Reading an antibody interface on a streptococcal lipoprotein

The surface this antibody covers is a stretch of beta strands, edged by a short helical segment and by loops, one of them rich in glycine. It mixes exposed hydrophobic side chains with charges of both signs. The target is a putative lipoprotein from Streptococcus, possibly a single domain of it, and the binder is an antibody Fv.

Target sequence: MLKQKQLAYLKDHEQEIVDFVKSKSSKIESVQIYWDETQWIEGGNGTPQGGDEVIEIFGTVNQLEDSGWRVDVVFDSDQKMTFSMGQHISIKGDNIE

Starting binder: VH: DVQLQESGPSLVKPSQTLSLTCSVTGDSISSKISSWIRKFPGNRLEYMGYVLRSGRSFYNPSLKSRISITRDTSKNQYYLDLNSVTTEDTATYYCANRNLAYWGQGTLVTVSA VL: DIVLTQSPATLSVTPGNSVSLSCRASQSVEDLLHWYQQKSHESPRLLIKYAKTRLSGIPSRFSGSGSGTDFTLSINSVETEDFGMYFCQQDAGHDATFGGGTKLEIK

Backbone model:
């Protein structure tokens, strides 16, 4: 139930994710998000935030099936998204950052 | 409880294809992305790549020309194929989930002429 | 091309003493740095993710710190079960890499 709400929120804020990915390289003209690949990494024992999870979001760029990126998203206690690029963006295995 | 188990040959001849299977039991791994890692003699670890639920794969560039990581969702299995092996591919091979929180027991593969 | 340099290569310690293990990245990995333990004849075990977050079941004597390029794994009051190899791993690059490891051995 919480995961479904988080996924819905992320989909509603898709443009923020798109803009983040585009900001990593001027070569990125379009962003594809594969929401069915989204996964939650379980929180560790003893985490200070208790229940904070990292949400891994995956996709491609420029309609290229051999490209790839991953964005890691964390919701803070106020449900504000913060995110970082977990995988560098690549095409055919070559980074394009 | 998630369990991963590697299986396949322990001895492969140079120039052949090394083929391994990762079998997964437990509920949570069926939705997770699978990775392959190997440990060489001398304790060096190398991340080989992963496969998404859709079947898309991402590979270590050093292996890109000879590696294939695939899955069969109906069998809950993940596969590693490494072509054209040499003795330098002798290692213990592990399957794991994407964030490497769950690892198999590992299987030693020796490449010997 | 992100290189992780672990030091020292070997660390000898008497049980009960505390130690710190270093991992330095050739470029910033933000907090995408993870720590693993591997004992003889076992598979690696993830201890700390995202530089500082202990996984469920990891004893509180293990802690991680750092961000960017300099990271530390600390073990407060080493126990005999802690001896083995420790690896850092970055997940900021497409081809995630591991450090060369630190061997923790009994003095």
């Amino acid at each position: 139930m919480l995961k479904q709400k988080q996924l819905a929120y992320l989909k509603d804020h898709e443009q923020e994710i798109v803009d983040f990915v585009k900001s990593k390289s001027s070569k990125i003209e379009s962003v594809q998000i594969y929401w069915d690949e989204t996964q939650w990494i379980e929180g560790g024992n003893g985490t200070p935030q208790g229940g904070d999870e990292v949400i891994e979001i995956f996709g491609t760029v420029n309609q290229l099936e051999d490209s790839g990126w991953r964005v890691d998203v964390v919701f803070d206690s106020d449900q504000k998204m913060t995110f970082s690029m977990g995988q560098h963006i690549s095409i055919k295995g070559d980074n394009i950052e | 409880d998630v369990q991963l188990q590697e299986s396949g040959p322990s001895l492969v001849k140079p120039s052949q294809t090394l083929s391994l299977t990762c079998s997964v039991t437990g509920d949570s791994i069926s939705s997770k992305i699978s990775s392959w890692i190997r440990k060489f003699p001398g304790n060096r670890l190398e991340y080989m790549g992963y496969v998404l639920r859709s079947g898309r794969s991402f590979y270590n560039p050093s292996l890109k020309s000879r590696i294939s990581i695939t899955r069969d969702t109906s069998k809950n299995q993940y596969y590693l194929d490494l072509n054209s092996v040499t003795t330098e591919d002798t290692a213990t091979y592990y399957c794991a989930n994407r964030n490497l929180a769950y690892w198999g027991q590992g299987t030693l593969v020796t490449v010997s002429a | 091309d992100i290189v992780l340099t672990q030091s020292p290569a070997t660390l000898s310690v008497t049980p009960g003493n505390s130690v710190s293990l270093s991992c330095r990245a050739s470029q910033s990995v933000e907090d995408l740095l993870h720590w693993y333990q591997q004992k003889s004849h076992e598979s690696p075990r993830l201890l700390i993710k995202y530089a500082k977050t202990r996984l469920s079941g990891i004893p509180s004597r293990f802690s991680g710190s750092g961000s960017g390029t300099d990271f530390t794994l600390s073990i407060n009051s080493v126990e005999t079960e802690d001896f083995g190899m420790y690896f850092c791993q970055q997940d900021a690059g497409h081809d995630a890499t591991f450090g060369g490891g630190t061997k923790l051995e009994i003095k």

Binder residues carry HC for the heavy chain or LC for the light chain, numbered sequentially along each, and residues without a prefix belong to the target. Each variant is made from the running best, initially the starting binder, and compared with it. Every structure and effect here is computed, and none has been confirmed by experiment.

Does binding rise after LC Asp91→Glu and LC Ala92→Pro? No, it is predicted to fall, and both swaps are dropped. In CDR-L3, LC Asp91 forms a salt bridge with Arg70, while LC Ala92 pairs backbones with His88. The variant cannot be placed reliably on the target, so its contacts are unknown. Glutamate moves the charge outward and proline removes a backbone hydrogen-bond donor; either might disturb this loop.

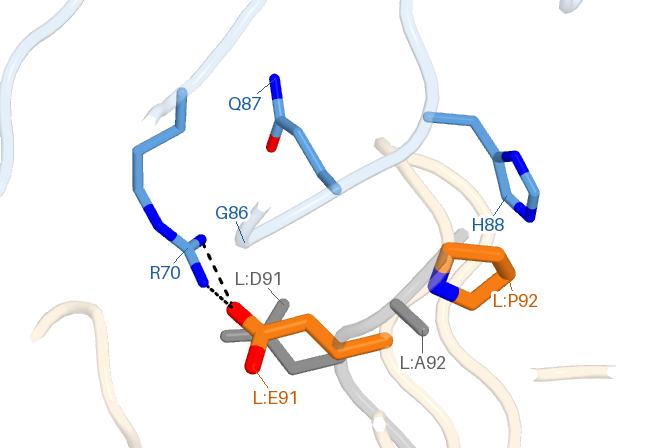
LC Asp91→Glu and LC Ala92→Pro near Arg70, Gln87 and His88, with old side chains gray, new ones orange and target residues blue. Here and below, any dashes link polar atoms that lie close in one sampled model; the text follows the consensus of the predictions, so the two can differ.

In what direction, if any, does LC Thr53→Asn move binding? Upward in the prediction, making this the running best. The CDR-L2 threonine only rests against Gly44, whereas asparagine also touches Gly43 and hydrogen-bonds to its backbone. Glycines leave their backbone exposed, which plausibly suits an amide. Nearby, LC Leu55 and LC Ser56 gain contact with Glu42 as LC Lys49 lets go.

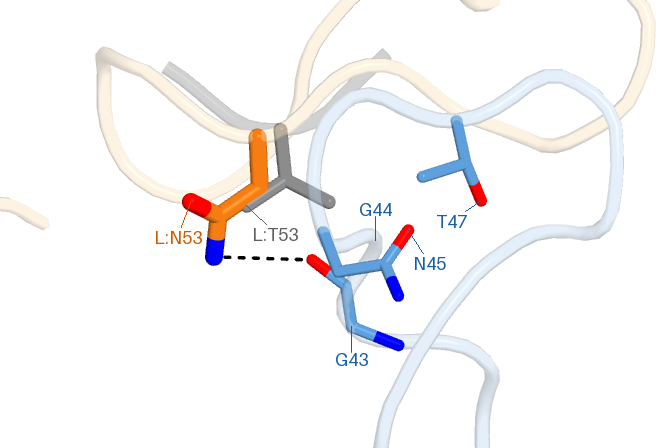
LC Thr53→Asn beside Gly43, Gly44 and Asn45.

Is it worth making HC Arg53→Asn and HC Ser54→Gly? Not for binding; no real change is expected, and the running best stands. These CDR-H2 residues give up hydrogen bonds to Asp36 and Glu37 and now just graze them. New light-chain contacts with Gly86, Gln87 and His88 may compensate, or the lost bonds may be worth little.

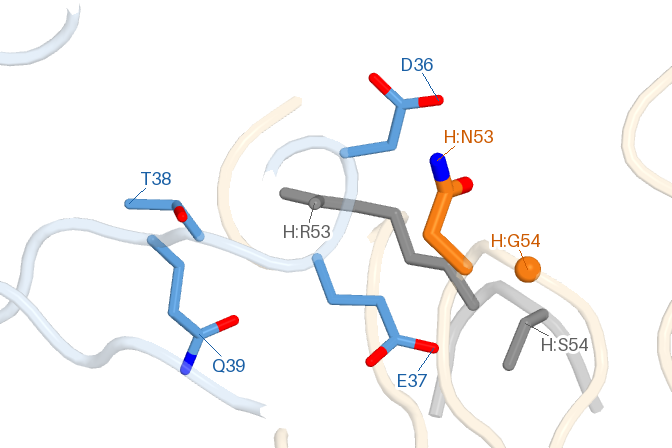
HC Arg53→Asn and HC Ser54→Gly near Asp36, Glu37 and Thr38.

Does LC Leu55→Met strengthen binding? Yes, a rise is predicted, and the swap is kept. Both side chains lie against Glu42 from CDR-L2, and flexible, unbranched methionine may fit there more comfortably. HC Arg53 also gains hydrogen bonds to the backbone of Glu37 and Thr38, but the local contacts leave the improvement unexplained.

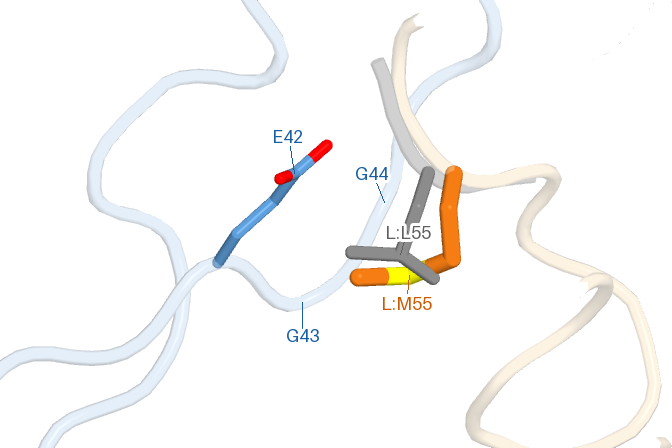
LC Leu55→Met beside Glu42, Gly43 and Gly44.

Which way do HC Ile33→Lys and LC Arg54→Leu move binding? Downward, as modelled, so neither is retained. HC Ile33 in CDR-H1 sits against Gln39 and Phe58. Lysine trades that packing for a backbone hydrogen bond to Gln39 and brings positive charge near Arg70. The leucine still touches Gly46 but loses the hydrogen bonds LC Arg54 makes with Asn45 and Gly46. Either swap could account for the decline.

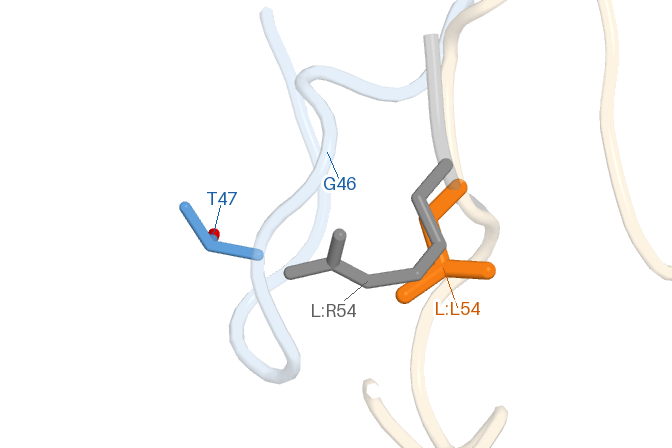
LC Arg54→Leu beside Gly46 and Thr47.

Is HC Arg98→Lys worth making? Probably not; binding is predicted to fall, so arginine stays. From CDR-H3, it lies across Glu56, Phe58 and Arg70 and forms a salt bridge with Glu56. Lysine keeps the Phe58 contact and the unfavorable closeness to Arg70, yet loses the bridge. Positive charge alone seems insufficient without arginine's reach and broad, flat tip.

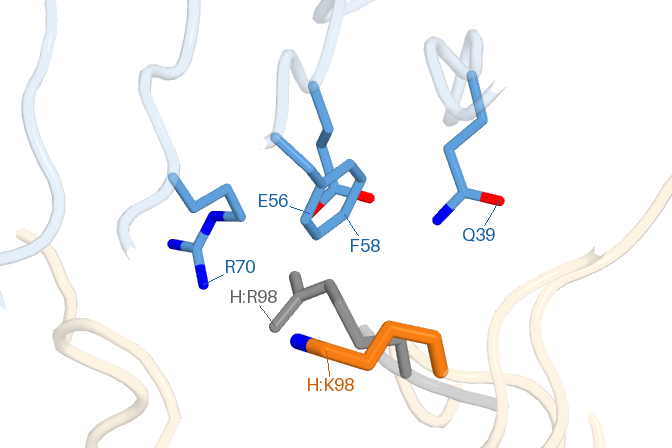
HC Arg98→Lys among Glu56, Phe58 and Arg70.

Does binding increase with HC Leu52→Met and LC His94→Ala? Yes, computed binding rises, and both join the running best. In CDR-H2, methionine covers Glu37 and Phe58 just as leucine does. In CDR-L3, alanine gives up histidine's contacts with His88, Ser90, Gly93 and Asn95 and only brushes Gln87. Meanwhile HC Arg56 gains a salt bridge with Glu37. That bridge may help, but the credit cannot be assigned to either swap.

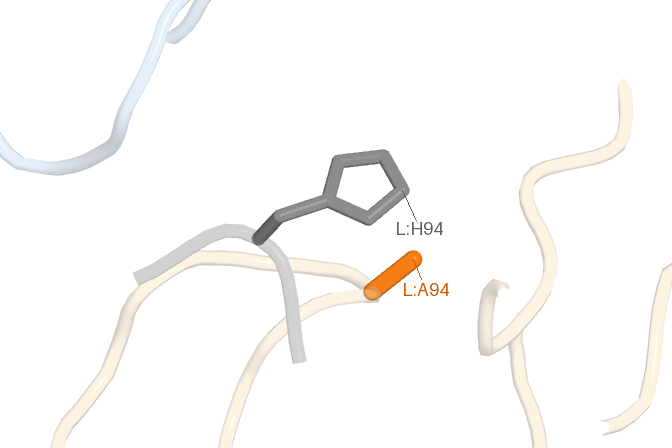
LC His94→Ala, with the old binder laid onto the new pose and no target residue near enough to draw.

Where, if anywhere, does LC Asp91→Phe take binding? Sharply downward in the prediction, and the swap is discarded. Phenylalanine leans on Gln87 and cannot make the salt bridge with Arg70. The whole binder shifts, parting HC Arg56 from Glu37 and LC Tyr50 from Val54. Although the aspartate sits near the like-charged Asp72, its bridge appears to help hold the antibody in position.

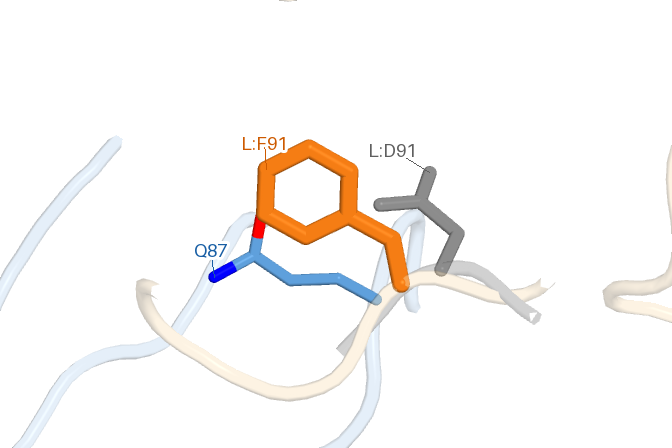
LC Asp91→Phe near Gln87, with the old binder laid onto the new pose.

Would HC Arg98→Tyr be worthwhile? Probably not, since weaker binding is predicted, and the running best is unchanged. Tyrosine covers Glu56, Phe58 and Arg70, and even replaces the charge repulsion with a hydrogen bond to Arg70. Like lysine, however, it lacks the salt bridge to Glu56, which suggests that this bridge is what the position chiefly contributes.

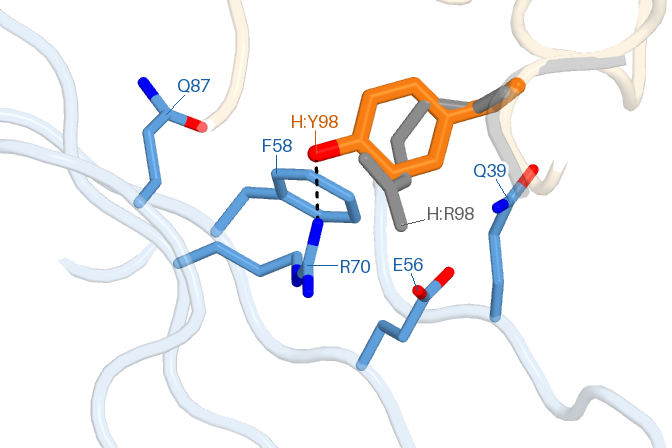
HC Arg98→Tyr among Glu56, Phe58 and Arg70.

Does binding go up after LC Tyr50→His? No, it is predicted to fall steeply, so tyrosine remains. This CDR-L2 ring rests on Val54 while its hydroxyl hydrogen-bonds to Asp72. Histidine makes only glancing contact with Arg70, Asp72 and Gly86, and LC Asn53 loses its bond to Gly43. The smaller ring is probably too short to serve both the hydrophobic patch and the acid.

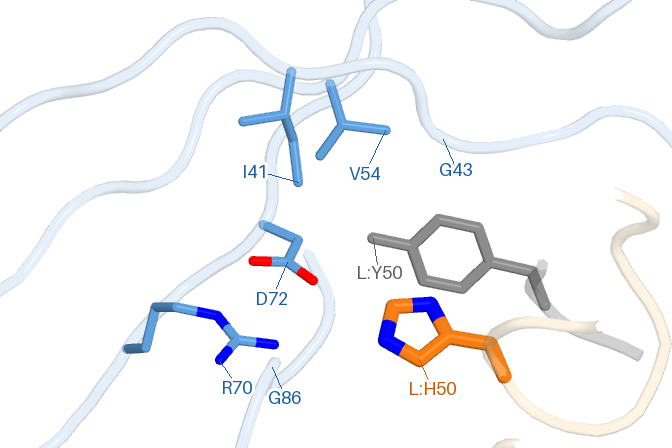
LC Tyr50→His near Val54, Arg70 and Asp72.

In what direction do HC Ser54→Thr and HC Asn99→Arg push binding? Far downward, as computed, and both are set aside. Threonine keeps serine's hydrogen bond to Glu37, and arginine lies against Ile41 as asparagine does. The losses are elsewhere: HC Arg98 leaves Phe58 and Arg70, and LC Asn53 loses its Gly43 bond. A second large cation in CDR-H3 could unsettle its neighbor, though that swap is not tested alone.

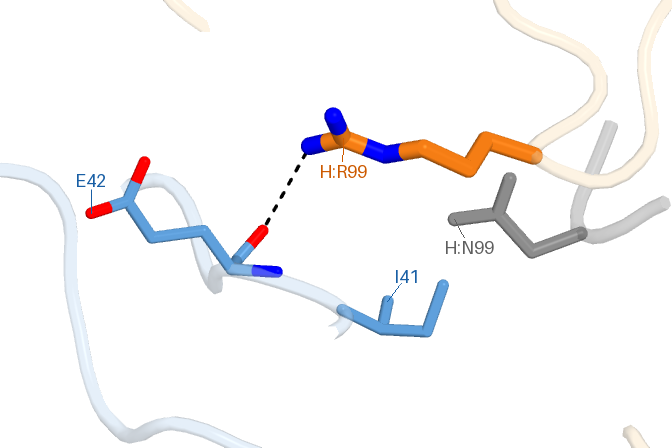
HC Asn99→Arg beside Ile41 and Glu42.

Are HC Ile29→Val and LC Ala92→Tyr worth having? Probably, yes. A gain in binding is predicted, and both are carried forward. LC Ala92 by now only skims Gly86, Gln87 and His88, whereas tyrosine lies against His88 and restores the backbone pairing. LC Glu30 gains a hydrogen bond to His88 too. The CDR-H1 valine scarcely reaches Lys3, where isoleucine has no lasting contact, so tyrosine is the likelier contributor, though the pairing leaves this unproven.

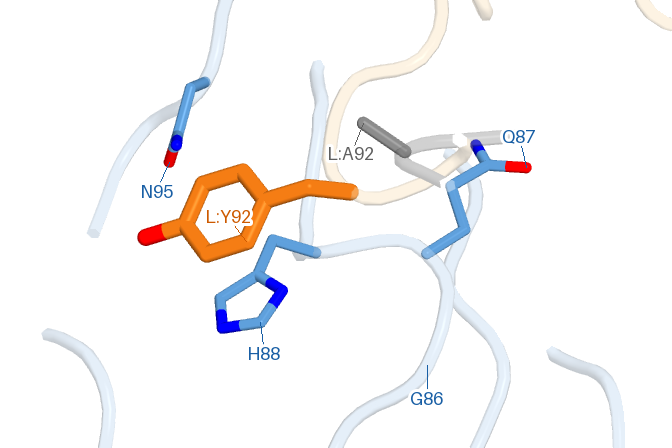
LC Ala92→Tyr near Gln87, His88 and Asn95.

Does HC Arg53→Met raise binding? No, predicted binding stays about flat, and the swap is not adopted. Arginine hydrogen-bonds to the backbone of Asp36, while methionine finds no consistent partner. Together with the earlier asparagine variant, this suggests that the bond adds little, perhaps because water can readily replace it.

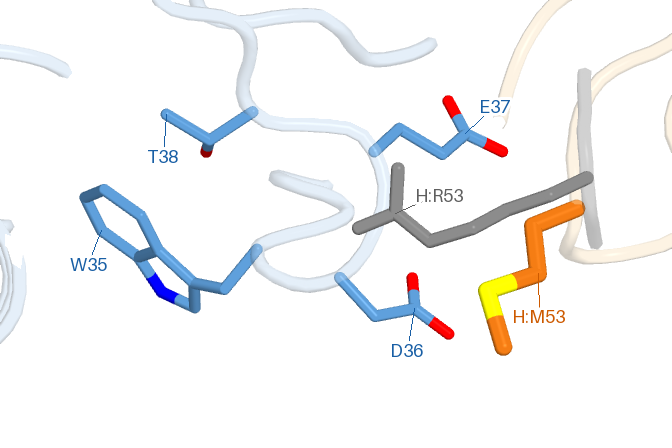
HC Arg53→Met near Trp35, Asp36 and Glu37.

Which way, if any, does HC Phe58→Ile move binding? Neither way; the prediction stays put, as does the running best. This CDR-H2 phenylalanine touches Gly68 in the starting binder but no longer holds a stable contact, and isoleucine makes none either. Exchanging hydrophobic side chains presumably matters little when neither engages the target.

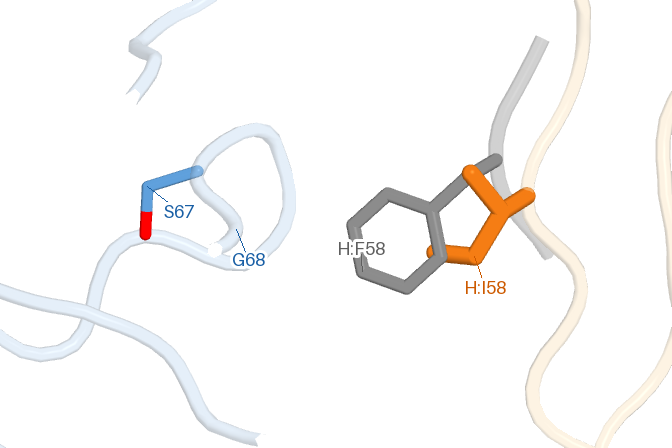
HC Phe58→Ile near Ser67 and Gly68.

Is there anything to gain from HC Asn99→Ser and LC Asp91→Asn? Probably not; binding is expected to drop, and both are left behind. Serine exchanges contact with Ile41 for a hydrogen bond to Glu56. At LC 91, asparagine keeps aspartate's shape but lacks its charge, and the Arg70 salt bridge disappears. LC Tyr50 also slips off Val54. The lost bridge echoes the phenylalanine variant, although serine may share the blame.

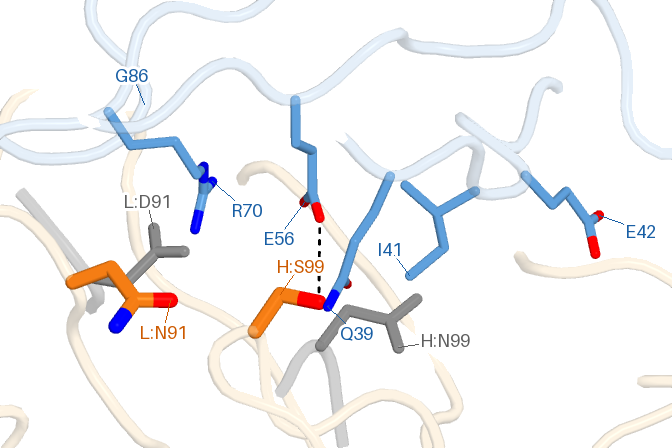
LC Asp91→Asn and HC Asn99→Ser near Ile41, Glu56 and Arg70.

Does binding climb after HC Phe58→Glu and LC Ala94→Pro? No, it falls in the prediction, so neither is kept. Glutamate finds a hydrogen bond to Ser90 where phenylalanine has no regular partner, and proline settles against Asn95 where alanine only grazes the target. HC Arg56, however, loses its salt bridge with Glu37. That loss may outweigh the additions, but which swap causes it is unclear.

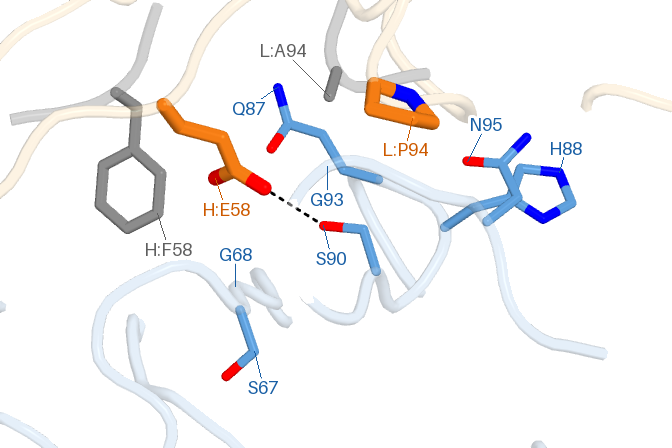
LC Ala94→Pro and HC Phe58→Glu near Ser67, Ser90 and Asn95.

The overall best is the variant that introduces HC Ile29→Val and LC Ala92→Tyr, on top of LC Thr53→Asn, LC Leu55→Met, HC Leu52→Met and LC His94→Ala. It is predicted to bind far better than the starting binder, and its interface is modelled with confidence.

Final binder: VH: DVQLQESGPSLVKPSQTLSLTCSVTGDSVSSKISSWIRKFPGNRLEYMGYVMRSGRSFYNPSLKSRISITRDTSKNQYYLDLNSVTTEDTATYYCANRNLAYWGQGTLVTVSA VL: DIVLTQSPATLSVTPGNSVSLSCRASQSVEDLLHWYQQKSHESPRLLIKYAKNRMSGIPSRFSGSGSGTDFTLSINSVETEDFGMYFCQQDYGADATFGGGTKLEIK

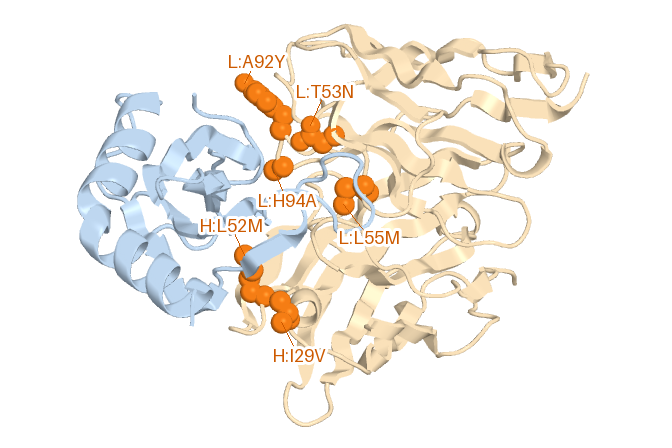
The whole final complex, with the target pale blue, the binder pale orange and side chains that differ from the start as orange spheres.

What does this target want from a binder? The predictions most clearly favor aspartate at LC 91 to pair with Arg70, tyrosine at LC 50 to span Val54 and Asp72, and arginine at HC 98 to bridge to Glu56 while covering Phe58. Along the glycine-rich loop and neighboring Glu42, they favor an amide at LC 53 and methionine at LC 55.

With less certainty, because the evidence comes from paired swaps, they favor hydrophobic side chains at HC 33 and HC 52 against Phe58, arginine at LC 54, asparagine at HC 99, tyrosine at LC 92 against His88 and a small residue at LC 94. The salt bridge from HC Arg56 to Glu37 also looks worth preserving. HC 53 accepts methionine and HC 58 accepts isoleucine with little predicted effect.

The predictions weigh against removing the charge at LC 91, shortening the ring at LC 50 or replacing HC Arg98, even with lysine. More tentatively, they discourage proline in CDR-L3 and added positive charge at HC 33 or HC 99. On this surface, a new hydrogen bond or packing contact is not expected to repay the loss of a well-placed salt bridge.